User: The target is a bacterial M24 family metallopeptidase, possibly just one domain of it.
Target sequence: MSITTQDELAGMQRAGRVVADALAAMREAVVPGATPADIEAVGADILRRHGARAAPVVVYDAPCAAFISVNDAVVHGLPTRTRLRAGDLVKIDVTPQLDGFIADGAITVPVEPSTSRGRRLAQSAERALAS
Starting nanobody, numbered sequentially along its chain: QVQLQESGGGLVQPGGSLRLSCAASGDVFSIDVIGWYRQSPGKQRELVATIDSADIKVHVYSVKGRFTISRENAKNAWYLQMNSLKPEDTGVYYCHAELSGGKDSWGQGTQVTVSS

Modelled complex:
């Protein structure tokens, strides 16, 4: 009854946190030289740590932690030899299942050139927003 | 203070579709999370779906692939698209807002009836 309703709310919050954590970690992996497989693996690790599973993939036979596209090309989570370049646009969509709930979220991340000054500024801004 | 008004409920046959709307007025920038709840007669109100300011959406598994929560910031409106409706989806659907500062707000509810 009321315990079940509180359990449902907590479960939905846990499922939402899996998405938030996965997207945050995968965003940090979007760097020049990374592959879509590298990014997918980061998301899969986050899902596993939460005890979550990827939702069934209708188009492909194997479960994937995320759908990833690079410049509008959908790239499955299988290992690829295509490495990200500065200026590429990466779209990440995750759909974990946890404890009877399904959550989804997406981000679009431009691949930034690697500069120490720009990297420090971005890190400082993110820490300020998180505090 | 935030006020919420639901609309879009009604009577529909099994397999049909409805789109619920939740319009917000007042201090709408204080809204952190919008949720849709439903309550069948004689049962507890249950959470169906949520959407936060980062567009992270959560649905209860029983509505997977059938219901989709969304928002339209320009109109201060949130929606629940309900497809492939079943008799067990019958109930009063409430919009709920979690506000910054720990307060919340509820709409008055809109009736959804799925019956042949």
């Amino acid at each position: 009854m009321s315990i079940t309703t509180q359990d449902e709310l907590a479960g939905m919050q846990r499922a939402g946190r899996v998405v938030a954590d996965a997207l945050a970690a995968m965003r940090e992996a979007v760097v020049p030289g990374a592959t879509p497989a590298d990014i997918e693996a980061v998301g899969a690790d986050i899902l596993r740590r939460h005890g979550a599973r990827a939702a069934p993939v209708v188009v492909y036979d194997a479960p994937c932690a995320a759908f990833i596209s690079v410049n509008d090309a959908v790239v499955h989570g299988l290992p690829t030899r295509t490495r990200l370049r500065a200026g590429d646009l990466v779209k990440i969509d995750v759909t974990p299942q946890l404890d009877g709930f399904i959550a989804d979220g997406a981000i679009t991340v431009p691949v930034e050139p690697s500069t120490s000054r720009g990297r420090r500024l971005a890190q400082s801004a993110e820490r300020a927003l998180a505090s | 203070q935030v006020q919420l008004q639901e609309s879009g409920g009604g009577l529909v046959q099994p397999g049909g579709s409805l789109r619920l709307s939740c319009a917000a007025s007042g201090d709408v920038f204080s809204i952190d999370v919008i949720g849709w709840y439903r309550q069948s007669p004689g049962k507890q109100r249950e959470l169906v779906a949520t959407i936060d300011s980062a567009d992270i959406k959560v649905h209860v598994y029983s509505v997977k692939g059938r219901f989709t929560i969304s928002r339209e910031n320009a109109k201060n409106a949130w929606y629940l698209q309900m497809n492939s409706l079943k008799p067990e989806d019958t109930g009063v659907y409430y919009c709920h807002a979690e506000l910054s500062g720990g307060k919340d707000s509820w709409g008055q509810g809109t009736q959804v009836t799925v019956s042949s």
Where is the site?

Reply: It spans a helical face, including target Leu9, Met12 and Gly16, and a strand running from Phe101 to Gly105. The binder meets it mainly with CDR2 and nearby framework. Every structure and outcome here is a model's prediction, with no laboratory measurement behind it.

User: All substitutions are in the binder. Does Asp55 to Gly with Val58 to Thr hold the target more tightly?

Reply: Seemingly not; its predicted grip loosens greatly, leaving no reliable pose. In CDR2, Asp55 only grazes target Asp104 and Gly105, while Val58 nestles against target Met12, Phe101 and Ala103. A hydroxyl may suit that greasy patch poorly, though either substitution could be responsible.

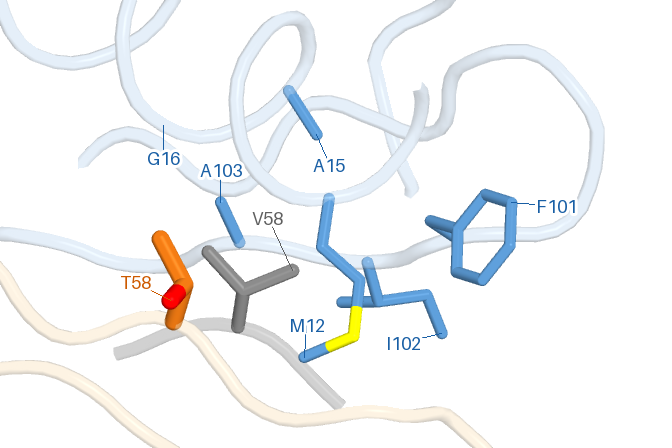
Val58 to Thr near target Met12, Phe101 and Ala103, with the old side chain gray, the new orange and target residues blue. Here and below, any dashes link polar atoms that lie close in one sampled model; the text counts only contacts that most of the models share.

User: Assess Asp55 to Asn, Ile56 to Phe and Lys57 to Ser together.

Reply: Expect a large affinity loss, with no dependable pose. CDR2's Ile56 rests on target Gly16, Val19 and Ala20, and Lys57 pairs backbones with target Asp104. A ring might crowd the helix, and serine gives up a positive charge near that aspartate.

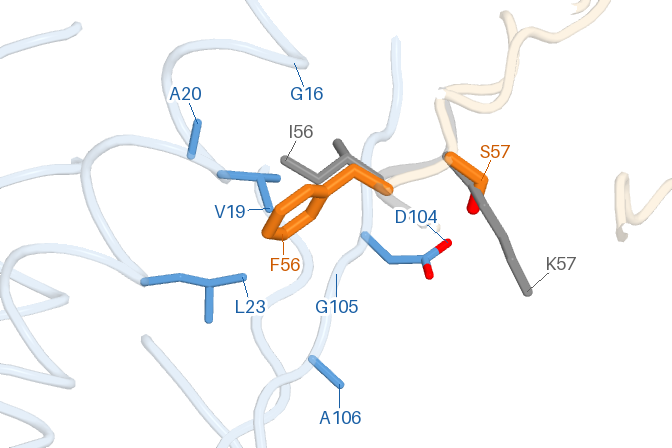
Ile56 to Phe and Lys57 to Ser near target Gly16, Val19, Ala20 and Asp104.

User: Do Lys57 to Arg, Val58 to Thr and Ser100 to Thr strengthen binding?

Reply: No, predicted binding gets much weaker and the placement is uncertain. Binder Ser100, in CDR3, has no stable contact to lose. Arginine keeps the charge, and Thr58 again brings polarity to a nonpolar patch, but their effects are not separated.

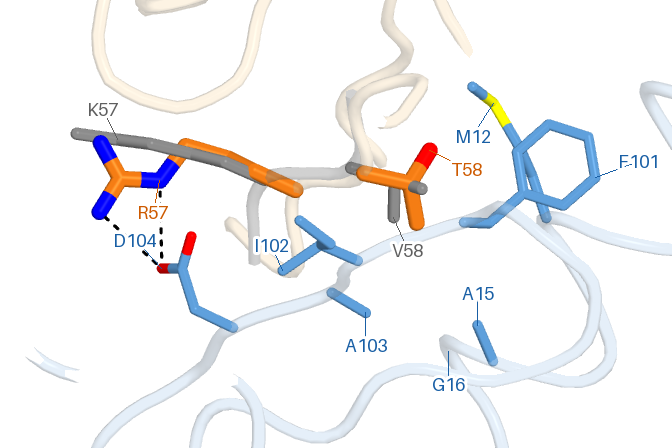
Val58 to Thr and Lys57 to Arg near target Met12, Phe101 and Asp104.

User: Explain whether Ile56 to Tyr with His59 to Leu gains or loses affinity.

Reply: It loses heavily in the prediction, with no credible pose. Tyrosine may fit the helix poorly. CDR2's His59 hydrogen-bonds to target Ile102 backbone to backbone, which leucine could in principle also do.

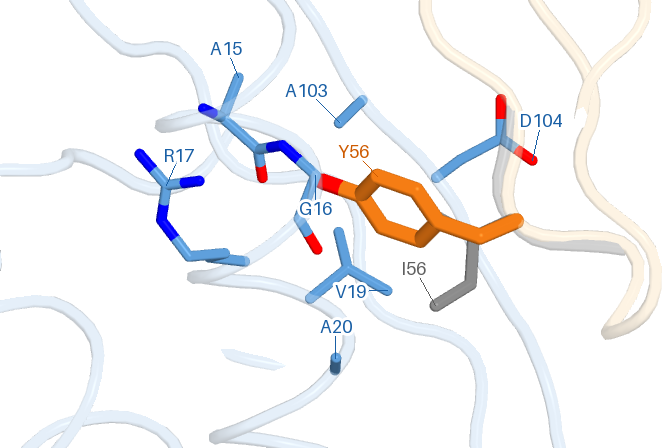
Ile56 to Tyr near target Gly16, Val19 and Ala20.

User: Would Thr50 to Ile hurt the grip?

Reply: Yes, modelled binding weakens sharply and no clear pose emerges. Thr50, in CDR2, just brushes target Met12, which ought to tolerate a hydrophobic neighbor, so the contacts offer no explanation.

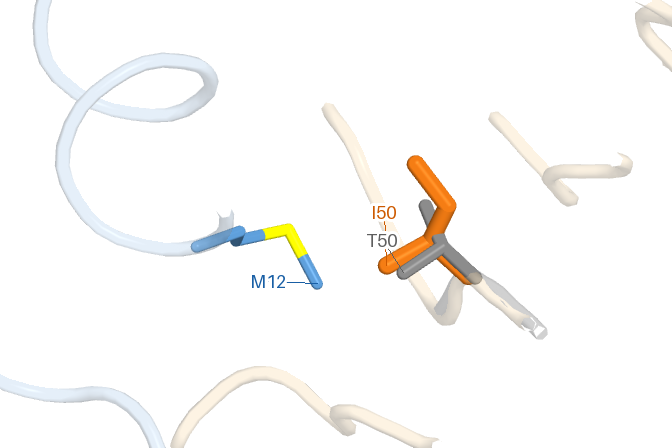
Thr50 to Ile beside target Met12.

User: What does Asp55 to Val do to binding?

Reply: It strengthens predicted binding, making this the current lead. Valine, like aspartate, only skims target Asp104 and Gly105, so its own contacts do not explain the gain. Elsewhere, framework Leu47 adds a backbone hydrogen bond to target Glu8.

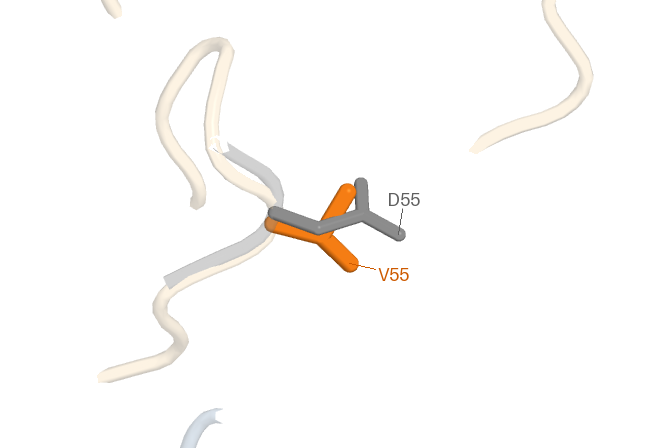
Asp55 to Val, with no target residue close enough to draw.

User: Does the lead hold tighter with Val55 to Ala, Lys57 to Ile and Ser100 to Thr?

Reply: Seemingly not; the modelled grip is far looser and the pose unresolved. Positions 55 and 100 contribute little contact. Losing the positive charge beside target Asp104 is one possible cause.

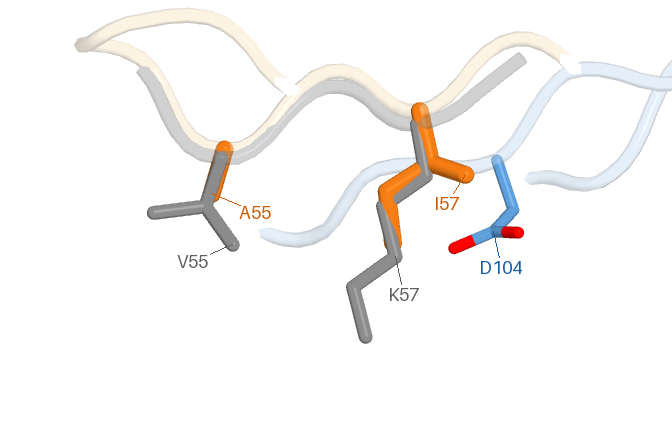
Lys57 to Ile and Val55 to Ala, shown with target Asp104.

User: Assess whether His59 to Arg gains or loses affinity.

Reply: It is predicted to lose a great deal, with no trustworthy pose. Histidine's bond to target Ile102 uses only backbone, so it cannot explain this side-chain preference.

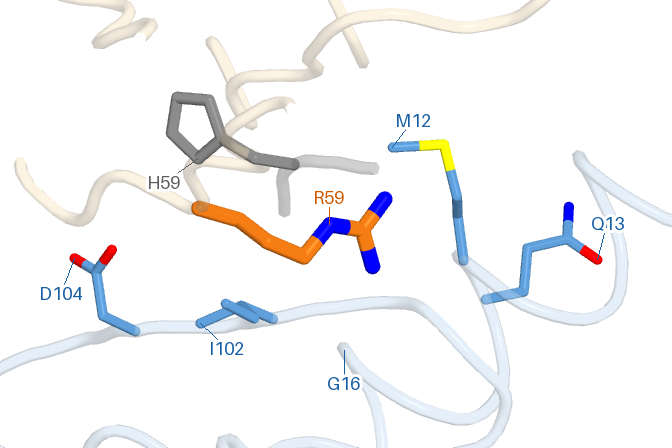
His59 to Arg near target Met12, Ile102 and Asp104.

User: Does Lys57 to Arg alone strengthen the hold?

Reply: No, computed binding gets much weaker, without a settled pose. Arginine could keep both the charge and lysine's backbone bond to target Asp104, so the reason is unclear.

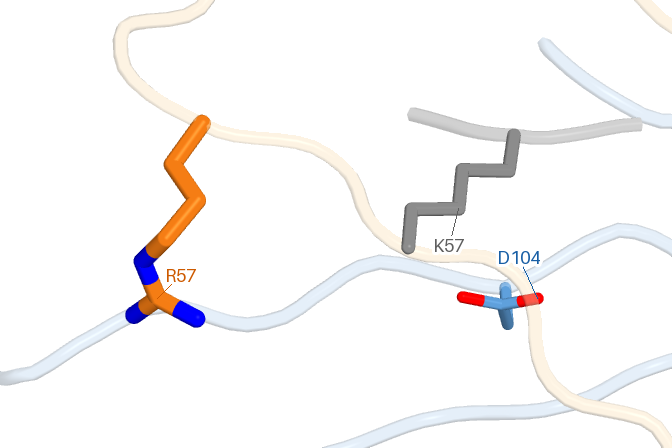
Lys57 to Arg beside target Asp104.

User: Explain how Ile56 to Gln, Val58 to Met and His59 to Tyr affect affinity.

Reply: Predicted affinity falls steeply, and no convincing pose remains. Glutamine brings polarity to target Val19 and Ala20, methionine lengthens the side chain against target Met12, and tyrosine adds bulk where the backbone pairs with target Ile102. Any could contribute.

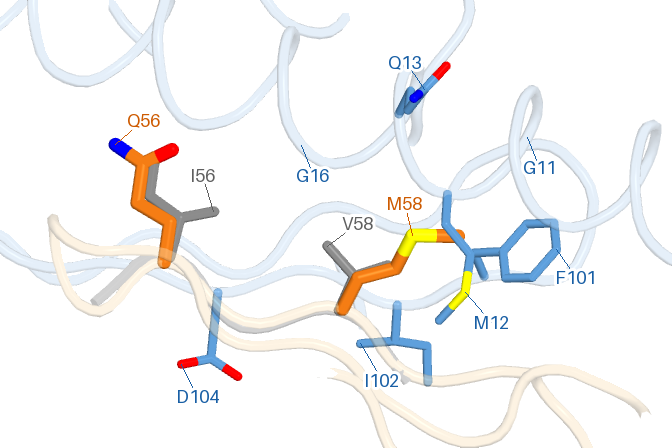
Val58 to Met and Ile56 to Gln near target Met12, Gly16 and Phe101.

User: Would Thr50 to Ile with Lys57 to Arg hurt the grip?

Reply: No, predicted binding improves, and this becomes the current lead. Threonine lies against target Met12 in the previous lead; isoleucine also reaches Leu9. Arg57 keeps the backbone bond to target Asp104 and adds packing and a salt bridge. Framework Tyr37 now meets target Thr5, and framework Arg71 bonds to target Ala130's backbone.

Each substitution fares badly alone, so they may depend on each other, although the lone Ile50 step also lacks Val55.

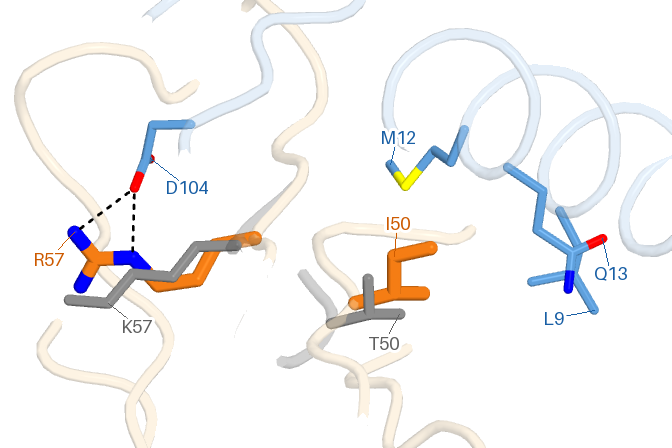
Lys57 to Arg and Thr50 to Ile near target Leu9, Met12 and Asp104.

User: What do Ser53 to Trp, Val55 to Phe and Val58 to Tyr do?

Reply: They weaken predicted binding drastically, leaving the pose undetermined. In the lead, CDR2's Ser53 grazes target Leu129 to Ser131, Val55 leans on target Leu129, and Val58 occupies its hydrophobic patch. Three added aromatic side chains may be too bulky.

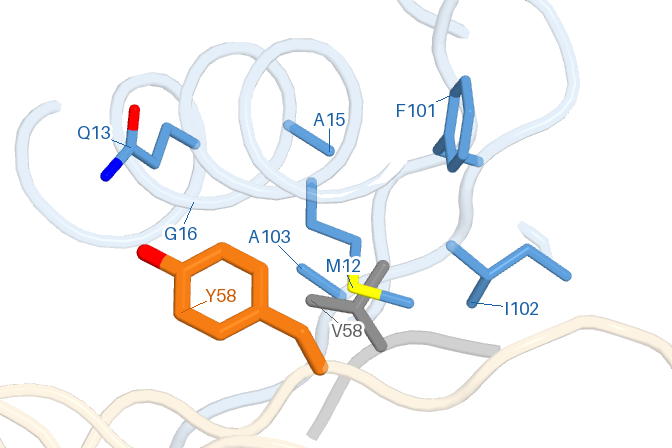
Val58 to Tyr near target Met12, Phe101 and Ala103.

User: Does the lead hold tighter with Val33 to Ile, Ser53 to Lys and Glu98 to Leu?

Reply: Seemingly yes; predicted binding improves, giving a new current lead. In CDR1, Ile33 presses on target Gln13, which valine only brushes. CDR3's Leu98 lightly touches target Leu9, as glutamate does, and also Gln13. Lys53 has no lasting contact. Framework Tyr61 gains packing on target Ile102, while the Val55 and Arg71 contacts with target Leu129 and Ala130 disappear. Fuller coverage of the helix may help, but no single substitution can be credited.

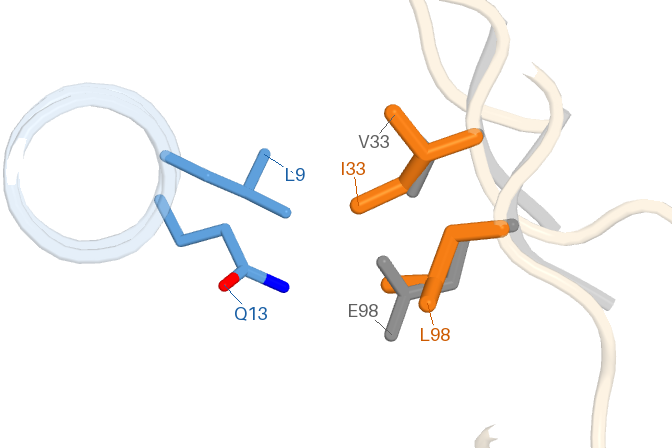
Glu98 to Leu and Val33 to Ile near target Leu9 and Gln13.

User: Assess Ile50 to Lys, Val58 to Asp and Leu98 to Ile together.

Reply: A large affinity loss is expected, with no reliable pose. Leu98 makes little contact, but Ile50 and Val58 both cover target Met12, where burying charges is probably costly.

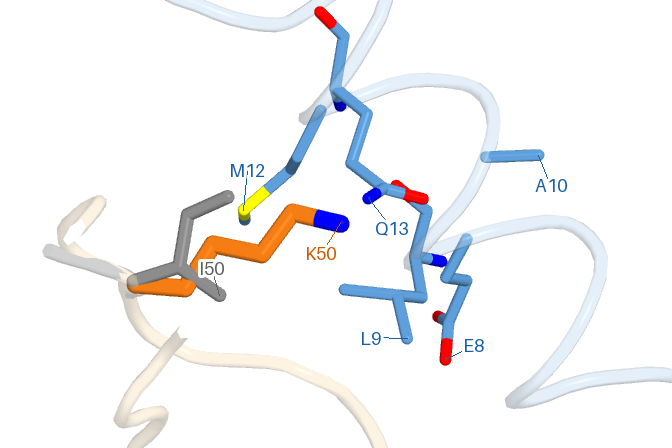
Ile50 to Lys near target Leu9 and Met12.

User: Do Ile50 to Val, His59 to Leu and His96 to Val strengthen binding?

Reply: No, modelled binding is much weaker and the placement doubtful. Shorter side chains may lose Ile50's reach to target Leu9 and the contact of CDR3's His96 with target Met1. Replacing His59 also hurts in an earlier step, so blame is uncertain.

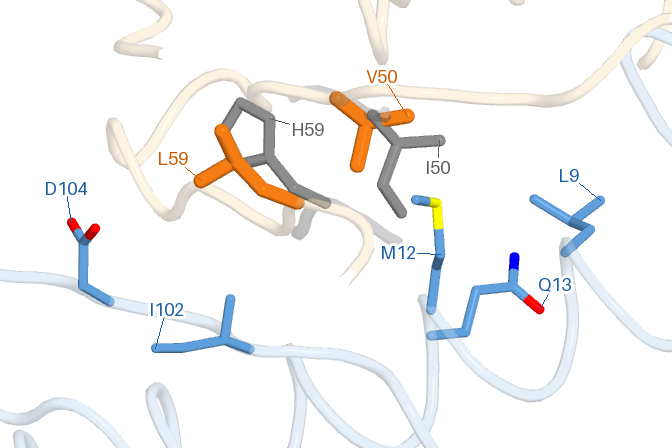
His59 to Leu and Ile50 to Val near target Leu9, Met12 and Ile102.

User: Explain whether Ile56 to Trp with the binder's Asp104 to His gains or loses affinity.

Reply: It loses substantially in the prediction, though a pose persists. Trp56 keeps target Gly16 and Val19, trades Ala20 for Gln13, and hydrogen-bonds to Gly16's backbone. CDR3's His104 sits against target Met1, which aspartate only grazes. Binder Val60 and Trp106 gain packing on target Met12 and Met1, respectively.

However, binder Leu47 loses its bond to target Glu8, and Tyr61 its packing on target Gly100. Binder Glu46 also leaves the like-charged Glu8. This suggests a shifted fit that the new contacts fail to repay.

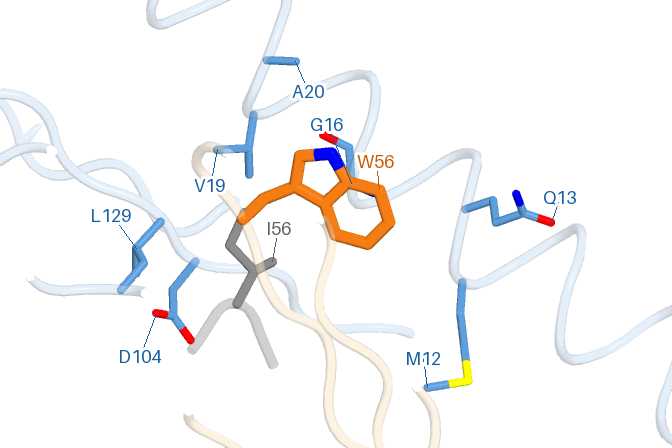
Ile56 to Trp near target Gln13, Gly16 and Val19.

User: Would Ile56 to Leu hurt the grip?

Reply: Yes, predicted binding weakens severely, with no dependable pose. Leucine matches isoleucine in size and greasiness but branches differently, suggesting that target Gly16, Val19 and Ala20 select for shape.

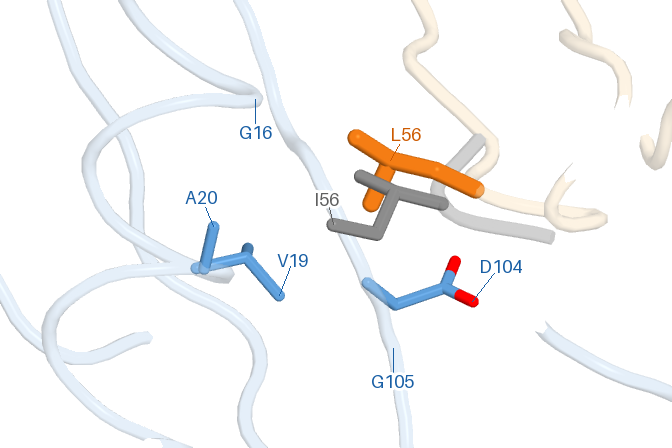
Ile56 to Leu near target Gly16, Val19 and Ala20.

User: Which design is best overall?

Reply: The lead carrying Ile33, Ile50, Lys53, Val55, Arg57 and Leu98, which has a confidently modelled interface and is predicted to bind far better than the start.
Final sequence: QVQLQESGGGLVQPGGSLRLSCAASGDVFSIDIIGWYRQSPGKQRELVAIIDKAVIRVHVYSVKGRFTISRENAKNAWYLQMNSLKPEDTGVYYCHALLSGGKDSWGQGTQVTVSS

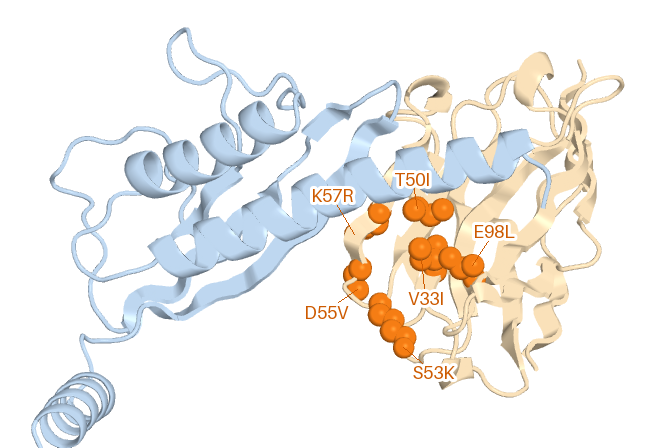
The final complex, target pale blue and binder pale orange, with side chains that differ from the start as orange spheres.

User: What does this target want from a binder?

Reply: The predictions favor aliphatic side chains on the helical face: binder Leu47 and Ile50 over target Leu9 and Met12, Ile56 against Gly16, Val19 and Ala20, and compact Val58 between Met12, Phe101 and Ala103. Binder positions 57, 59 and 61 pair backbones with target Asp104, Ile102 and Gly100.

They also favor keeping His59 and Val55, and introducing Arg57, with its salt bridge, together with Ile50. Ile33, Lys53 and Leu98 are supported only as a set. Avoid even leucine at 56 and, on evidence from combined substitutions, polar or larger residues at 58 and a charge at 50.